# Tuning a minibinder against PqqD

The target is PqqD from Myxococcia, a peptide chaperone in pyrroloquinoline quinone biosynthesis.

Target sequence: MGCATVRPRHDRALLEGRSVSDDARRPVLARRARLRWDAARSRHVVVVPEGVLALTEEGAEITALLDGQRSLRAVIDAVAGAHPEAPRELVEADVREFVQRLVERGYVTLEAP

Starting minibinder, 73 residues: MKESKFGKEEIIPIEDLEKELEEKYKELSEEQKKKYEKEKEKAENGDDDDKALYLDYILSLLQANGKIKKFNR

Backbone model:
Amino acid sequence: MGCATVRPRHDRALLEGRSVSDDARRPVLARRARLRWDAARSRHVVVVPEGVLALTEEGAEITALLDGQRSLRAVIDAVAGAHPEAPRELVEADVREFVQRLVERGYVTLEAP
Amino acid sequence: MKESKFGKEEIIPIEDLEKELEEKYKELSEEQKKKYEKEKEKAENGDDDDKALYLDYILSLLQANGKIKKFNR
């Protein structure tokens, strides 16, 4: 156990990717799922082979970040930063639940860092 | 347990979109009909990108000729 958590401890007794890899995975829309603009609803939808997933404004905001370029933690931080009026823990839970629903439906994959 | 701030997304099946468009087909211009049939054929023989473009075009046609029904049921 290091006295300083900055860096020497990680180098010497590096515990390992377990804590890094949980939120380090990169959510990305699956190939069969496409984010599109729906003019009738004035917001984005996800087009999938079985139809159209109509998103809320917040769902669209989250989905626009699911491009494989950032970790789930970075997605959460970005959405929470955009909604300072809401408690961060509520926003984090909502983002995780939304992403989880899309993963369960096969519309999002979680890629390794 | 906790209420979601963000609400929930909703699936609108392709069959419902096609049915609504068929009800309005005669209101489409000849250019719209031609493009719809082209995109439909591409989607039938195509990949997920072609299917996505077809669905996107159906949505645009429904907006141009009336609103897609709200899914409040």

The site centres on an exposed PqqD strand, G51 to A54, which pairs with the backbone of binder E10 and I12. On one side, the binder's N-terminal loop reaches the target's helices: F6 lies against target I62 and V79, and E9 forms salt bridges with target R101 and R105. On the other, binder helix 3 covers target V47, P49 and V52.

All structures and binding effects here are computed, not measured. Each design mutates the template, the best binder so far. Mutations always refer to the binder, and target residues are labelled as such.

## Design 1: S4K+I12F+P13A

Predicted binding is weaker, so the starting sequence remains the template. The mutant cannot be placed reliably on the target, leaving no contacts to compare. A bulky ring at position 12 or the loss of the rigid proline beside it might disturb pairing with target V52.

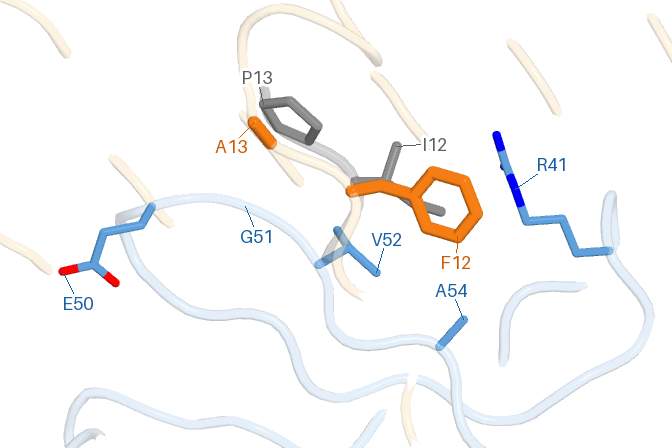
I12F+P13A near target E50, G51 and V52, with old side chains gray, new ones orange and target residues blue. Throughout, dashed lines are the polar contacts of just the one model drawn; the text counts only contacts that most of the models share.

## Design 2: Q63N+I68A

Predicted affinity is higher, and both mutations enter the template. Q63 rested against target A40; the shorter asparagine hydrogen-bonds to the backbone of target A39 and A40, plausibly a better match for this loop. A68 gives up a marginal contact with target R41, while binder E20 gains a salt bridge to that arginine. Neither mutation can be credited alone.

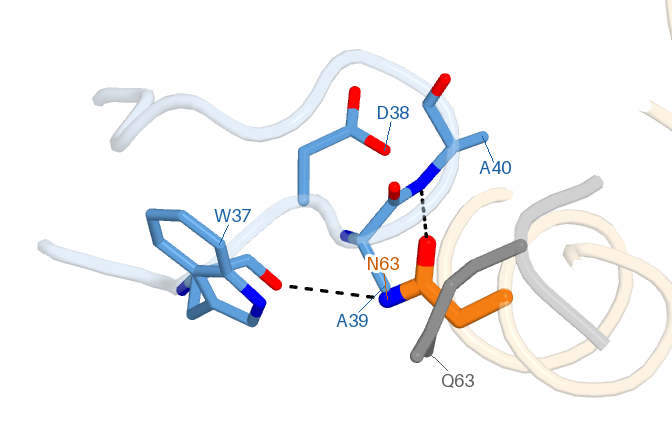
Q63N beside target A39 and A40, with the old binder laid onto the new pose.

## Design 3: L59H+N63M

This pair is predicted to be neutral and is not kept. H59 exchanges leucine's contact with target V52 for one with target V47 and a hydrogen bond to target D38. M63 lies against the target loop but cannot make asparagine's hydrogen bonds. Gains and losses may cancel.

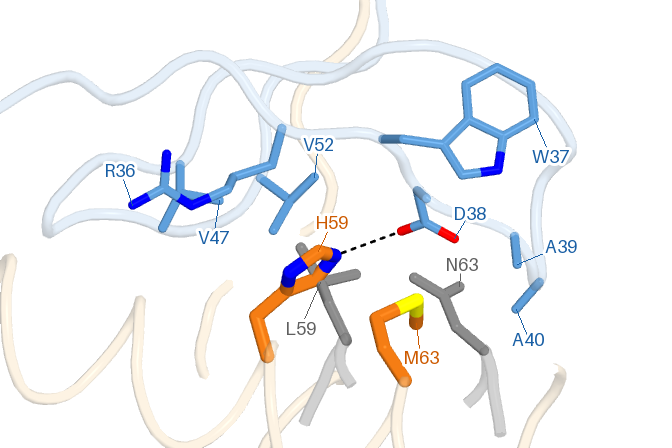
L59H+N63M with target D38, A39, A40, V47 and V52.

## Design 4: E20N+D49N

The modelled interaction gets weaker, and the template stands. N20 loses the salt bridge to target R41, while N49 hydrogen-bonds to target R34, which D49 only grazed. Removing two negative charges may suit this arginine-rich surface poorly, although binder F6, L59 and N63 also lose contacts.

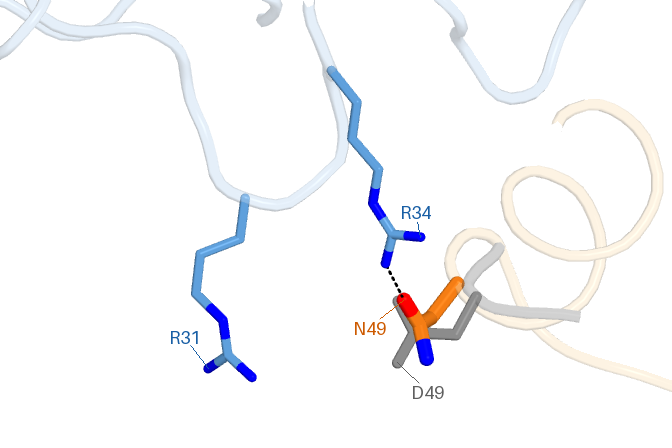
D49N with target R31 and R34.

## Design 5: E9L+K51D

The predicted effect is negative, so both are dropped. E9 does two jobs: its carbon chain lies against target L53, L55 and F98, and its carboxylate pairs with target R101 and R105. Leucine keeps some packing but neither salt bridge, a likely cost. D51 also loses lysine's contact with target P49.

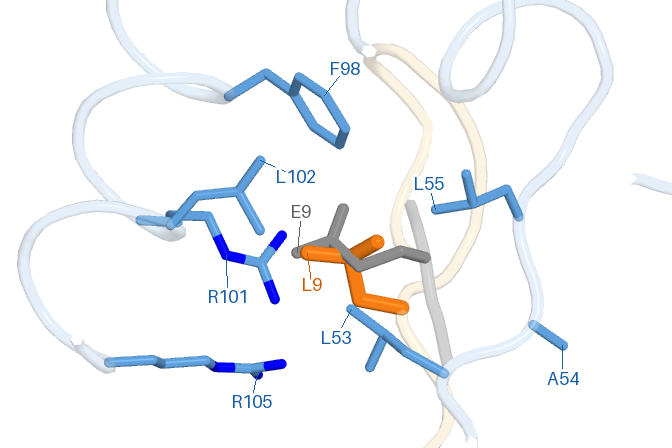
E9L among target L53, F98, R101 and R105.

## Design 6: E20K+A52G

Predicted affinity is about the same, and the template is retained. K20 forfeits the salt bridge to target R41, suggesting that this bridge is dispensable and does not alone explain design 4. Glycine at 52, like alanine, only brushes target R34 and V47.

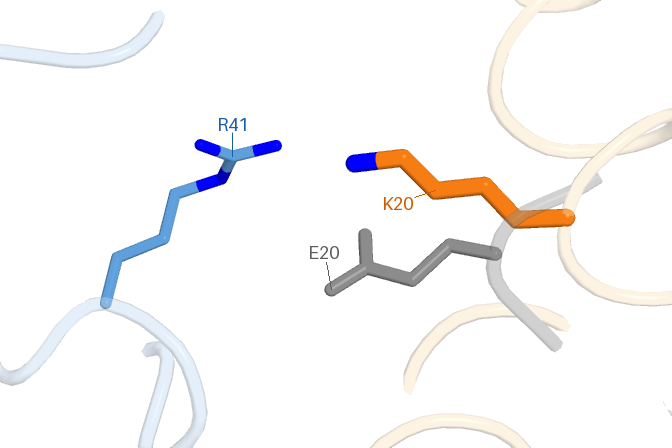
E20K next to target R41.

## Design 7: S4K+L62A

The predicted effect is neutral, and neither mutation is carried forward. K4 trades serine's hydrogen bond to target D94 for a salt bridge with target E58, perhaps an even exchange. L62 scarcely reached target A40, so shortening it removes little interface.

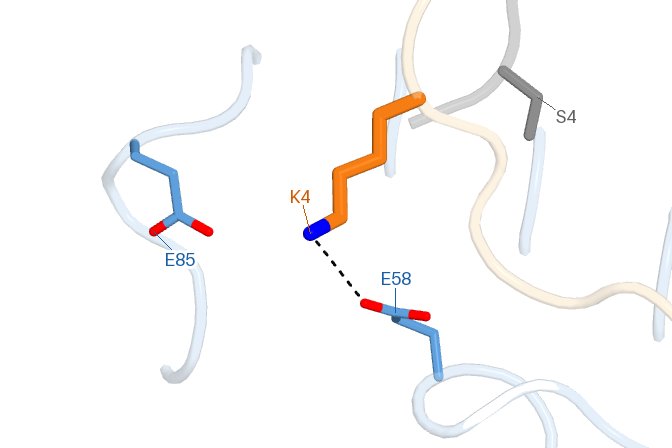
S4K with target E58 and E85, the old binder superimposed on the new pose.

## Design 8: K2H+S4N+N63W

The combination is predicted to be deleterious and is discarded. H2 and N4 both hydrogen-bond to target D94. W63 leans on target R36 and D38 but gives up asparagine's bonds to the loop backbone. Design 3 tolerated that loss, so tryptophan's bulk, or binder E9 losing contact with target L55 and F98, may matter more.

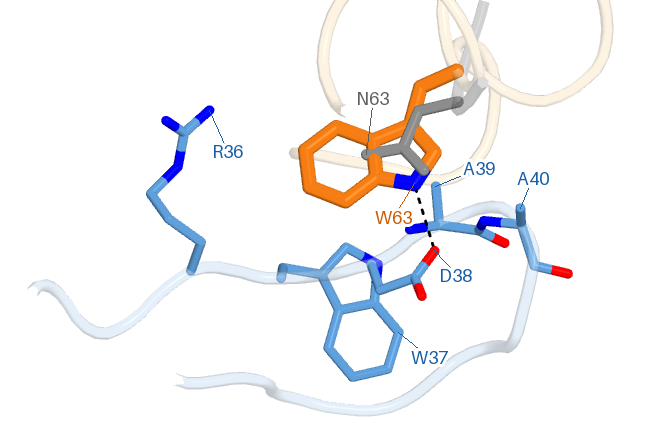
N63W along target R36 to A40.

## Design 9: L59E+K69I

Predicted affinity is lower, leaving the template unchanged. E59 still touches target V52 and gains a salt bridge with target R41, but its carboxylate sits close to target D38. Repulsion and the cost of shielding a charge from water probably outweigh the bridge. Position 69 makes no lasting contact before or after.

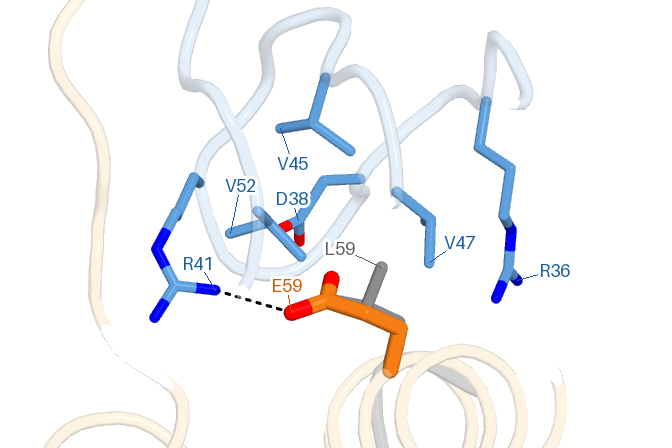
L59E among target D38, R41 and V52.

## Design 10: I12V+A52L

Predicted binding is much stronger, and this becomes the template. Where alanine hardly reached the target, L52 nestles against target R32, R34, V47, V48 and P49. Leucine appears to fill a space lined by nonpolar residues and arginine stems. V12 keeps its backbone pairing with target V52 and now packs against it instead of target R41. The contacts point to L52, though the two mutations are not tested separately.

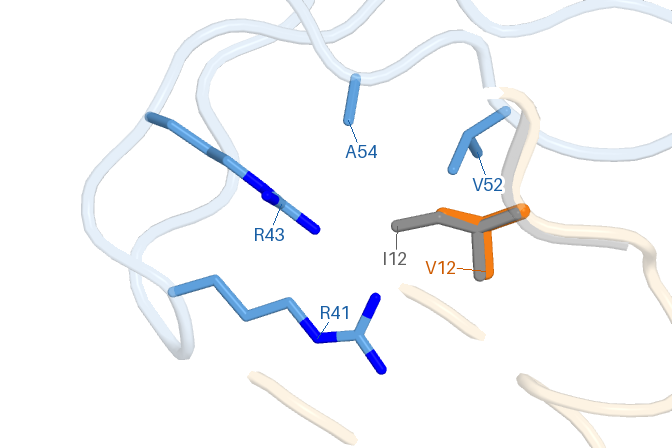
I12V with target R41, V52 and A54.

## Design 11: E10Q+I11L+I14V

The predicted effect is positive, and all three join the template. Q10 and V14 preserve backbone hydrogen bonds to target A54 and E50, respectively. I11 touched target L53, whereas L11 extends along target G51, V52 and L53. Branching farther from the backbone may let leucine fit this strand more closely, but its share of the gain is uncertain.

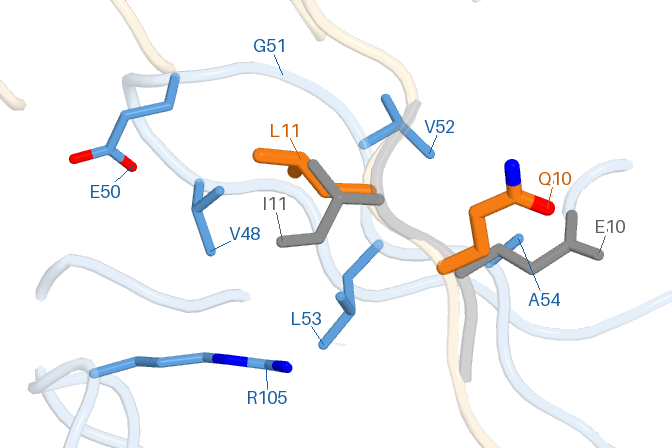
E10Q+I11L along target G51 to A54.

## Design 12: E9D+E20D+K51R

The modelled interaction gets much weaker, and the template stays. Both aspartates keep their predecessors' salt bridges, and R51 still touches target P49. However, D9, one carbon shorter, loses the packing against target L53, L55 and F98. Together with design 5, this suggests that position 9 needs reach as well as charge, though both designs carry other mutations.

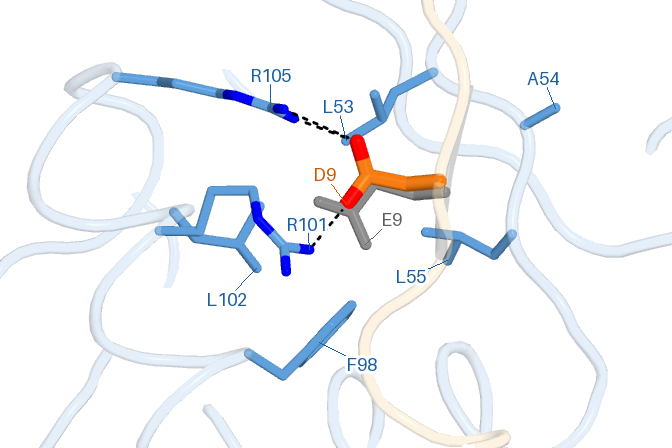
E9D with target L53, L55, F98, R101 and R105.

## Design 13: E27K+N65L+K69I

Predicted binding is essentially unchanged, so none is adopted. These positions, in helix 1, helix 3 and the tail, make no persistent target contact with either side chain, which probably explains their tolerance.

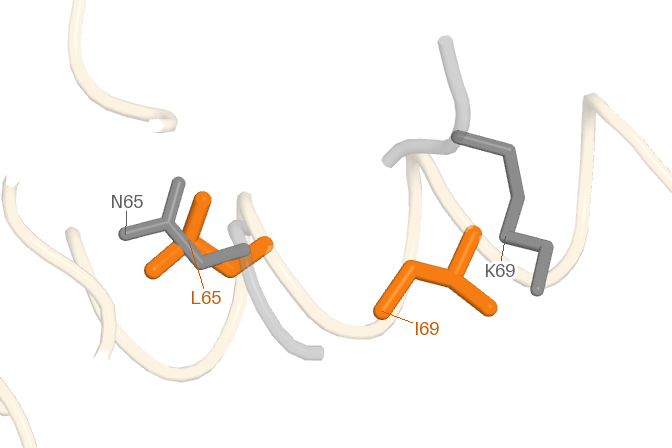
N65L+K69I, with no target residue close enough to draw.

## Design 14: K2N+K69I

Together these are predicted to be neutral, and the template holds. Neither the lysines near the chain ends nor their replacements engage PqqD. This second neutral result involving K69I points to L59E as the liability in design 9.

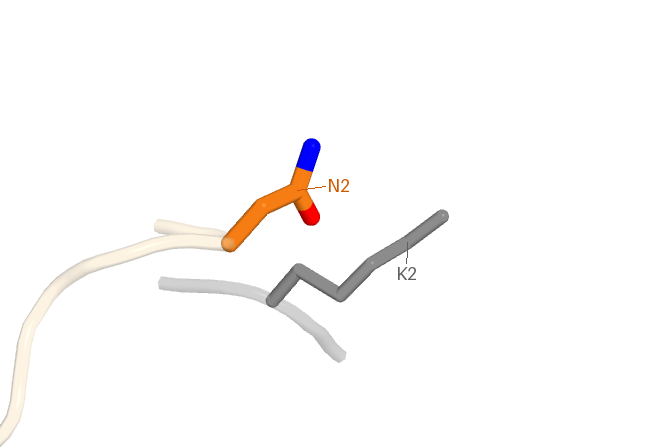
K2N, with no target residue near enough to show.

## Design 15: L55I+D56M

The modelled interaction stays about as strong, and the pair is set aside. I55 covers target V47, P49 and G51 as leucine did. M56 replaces a salt bridge to target R36 with packing against target R34 and V47, apparently a fair trade.

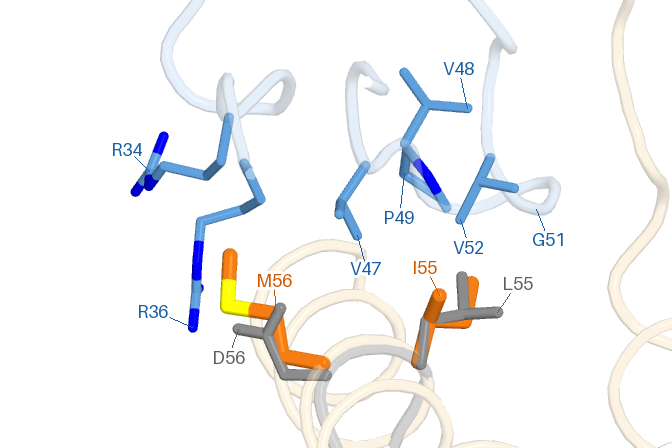
L55I+D56M with target R34, R36, V47 and P49.

## Design 16: K8R+L52M

Predicted affinity holds level, so the template is kept. Methionine, also large and nonpolar, retains leucine's partners and adds target A33, suggesting that either can fill this space. R8 leaves target R101 and only skims target T56, with no evident net cost.

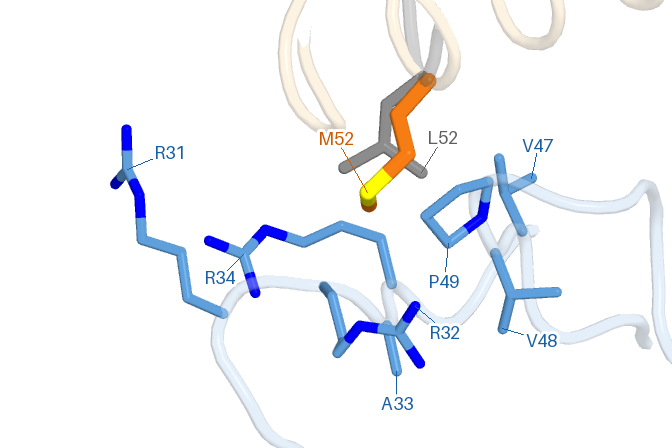
L52M among target R32, A33, R34, V47 and P49.

## The resulting binder

The best overall is design 11, which carries E10Q+I11L+I12V+I14V+A52L+Q63N+I68A. Its predicted binding is much stronger than the starting binder's, and its interface is modelled with confidence.

Final sequence: MKESKFGKEQLVPVEDLEKELEEKYKELSEEQKKKYEKEKEKAENGDDDDKLLYLDYILSLLNANGKAKKFNR

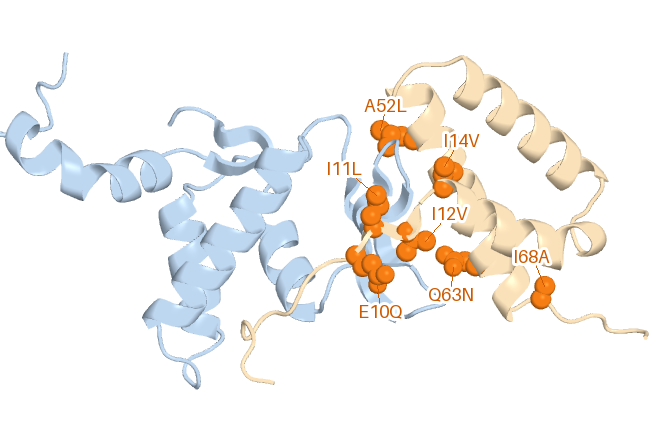
The final complex, with the target pale blue, the binder pale orange and side chains that differ from the start as orange spheres.

## What PqqD wants from a binder

The predictions favor backbone pairing from binder positions 10, 12 and 14 to target A54, V52 and E50, with aliphatic side chains at 11, 12 and 14. In the binder's loop they favor glutamate at 9, long enough to lie on target F98 while pairing with target R101 and R105. Binder F6 sits against the target's helices but is never varied.

On helix 3, the preferred pattern is leucine or methionine at 52, leucine or isoleucine at 55, an uncharged residue at 59 and asparagine at 63, where methionine is tolerated alongside H59. Acidic binder residues 48, 49 and 56 complement the surrounding target arginines.

Bearing in mind that mutations come in groups, the predictions argue against shortening or neutralizing E9, placing an acid beside target D38, or removing the charges at 20 and 49 together. Large aromatics at 12 and 63 are more tentative things to avoid, and changing binder positions 27, 65 and 69 offers little predicted gain.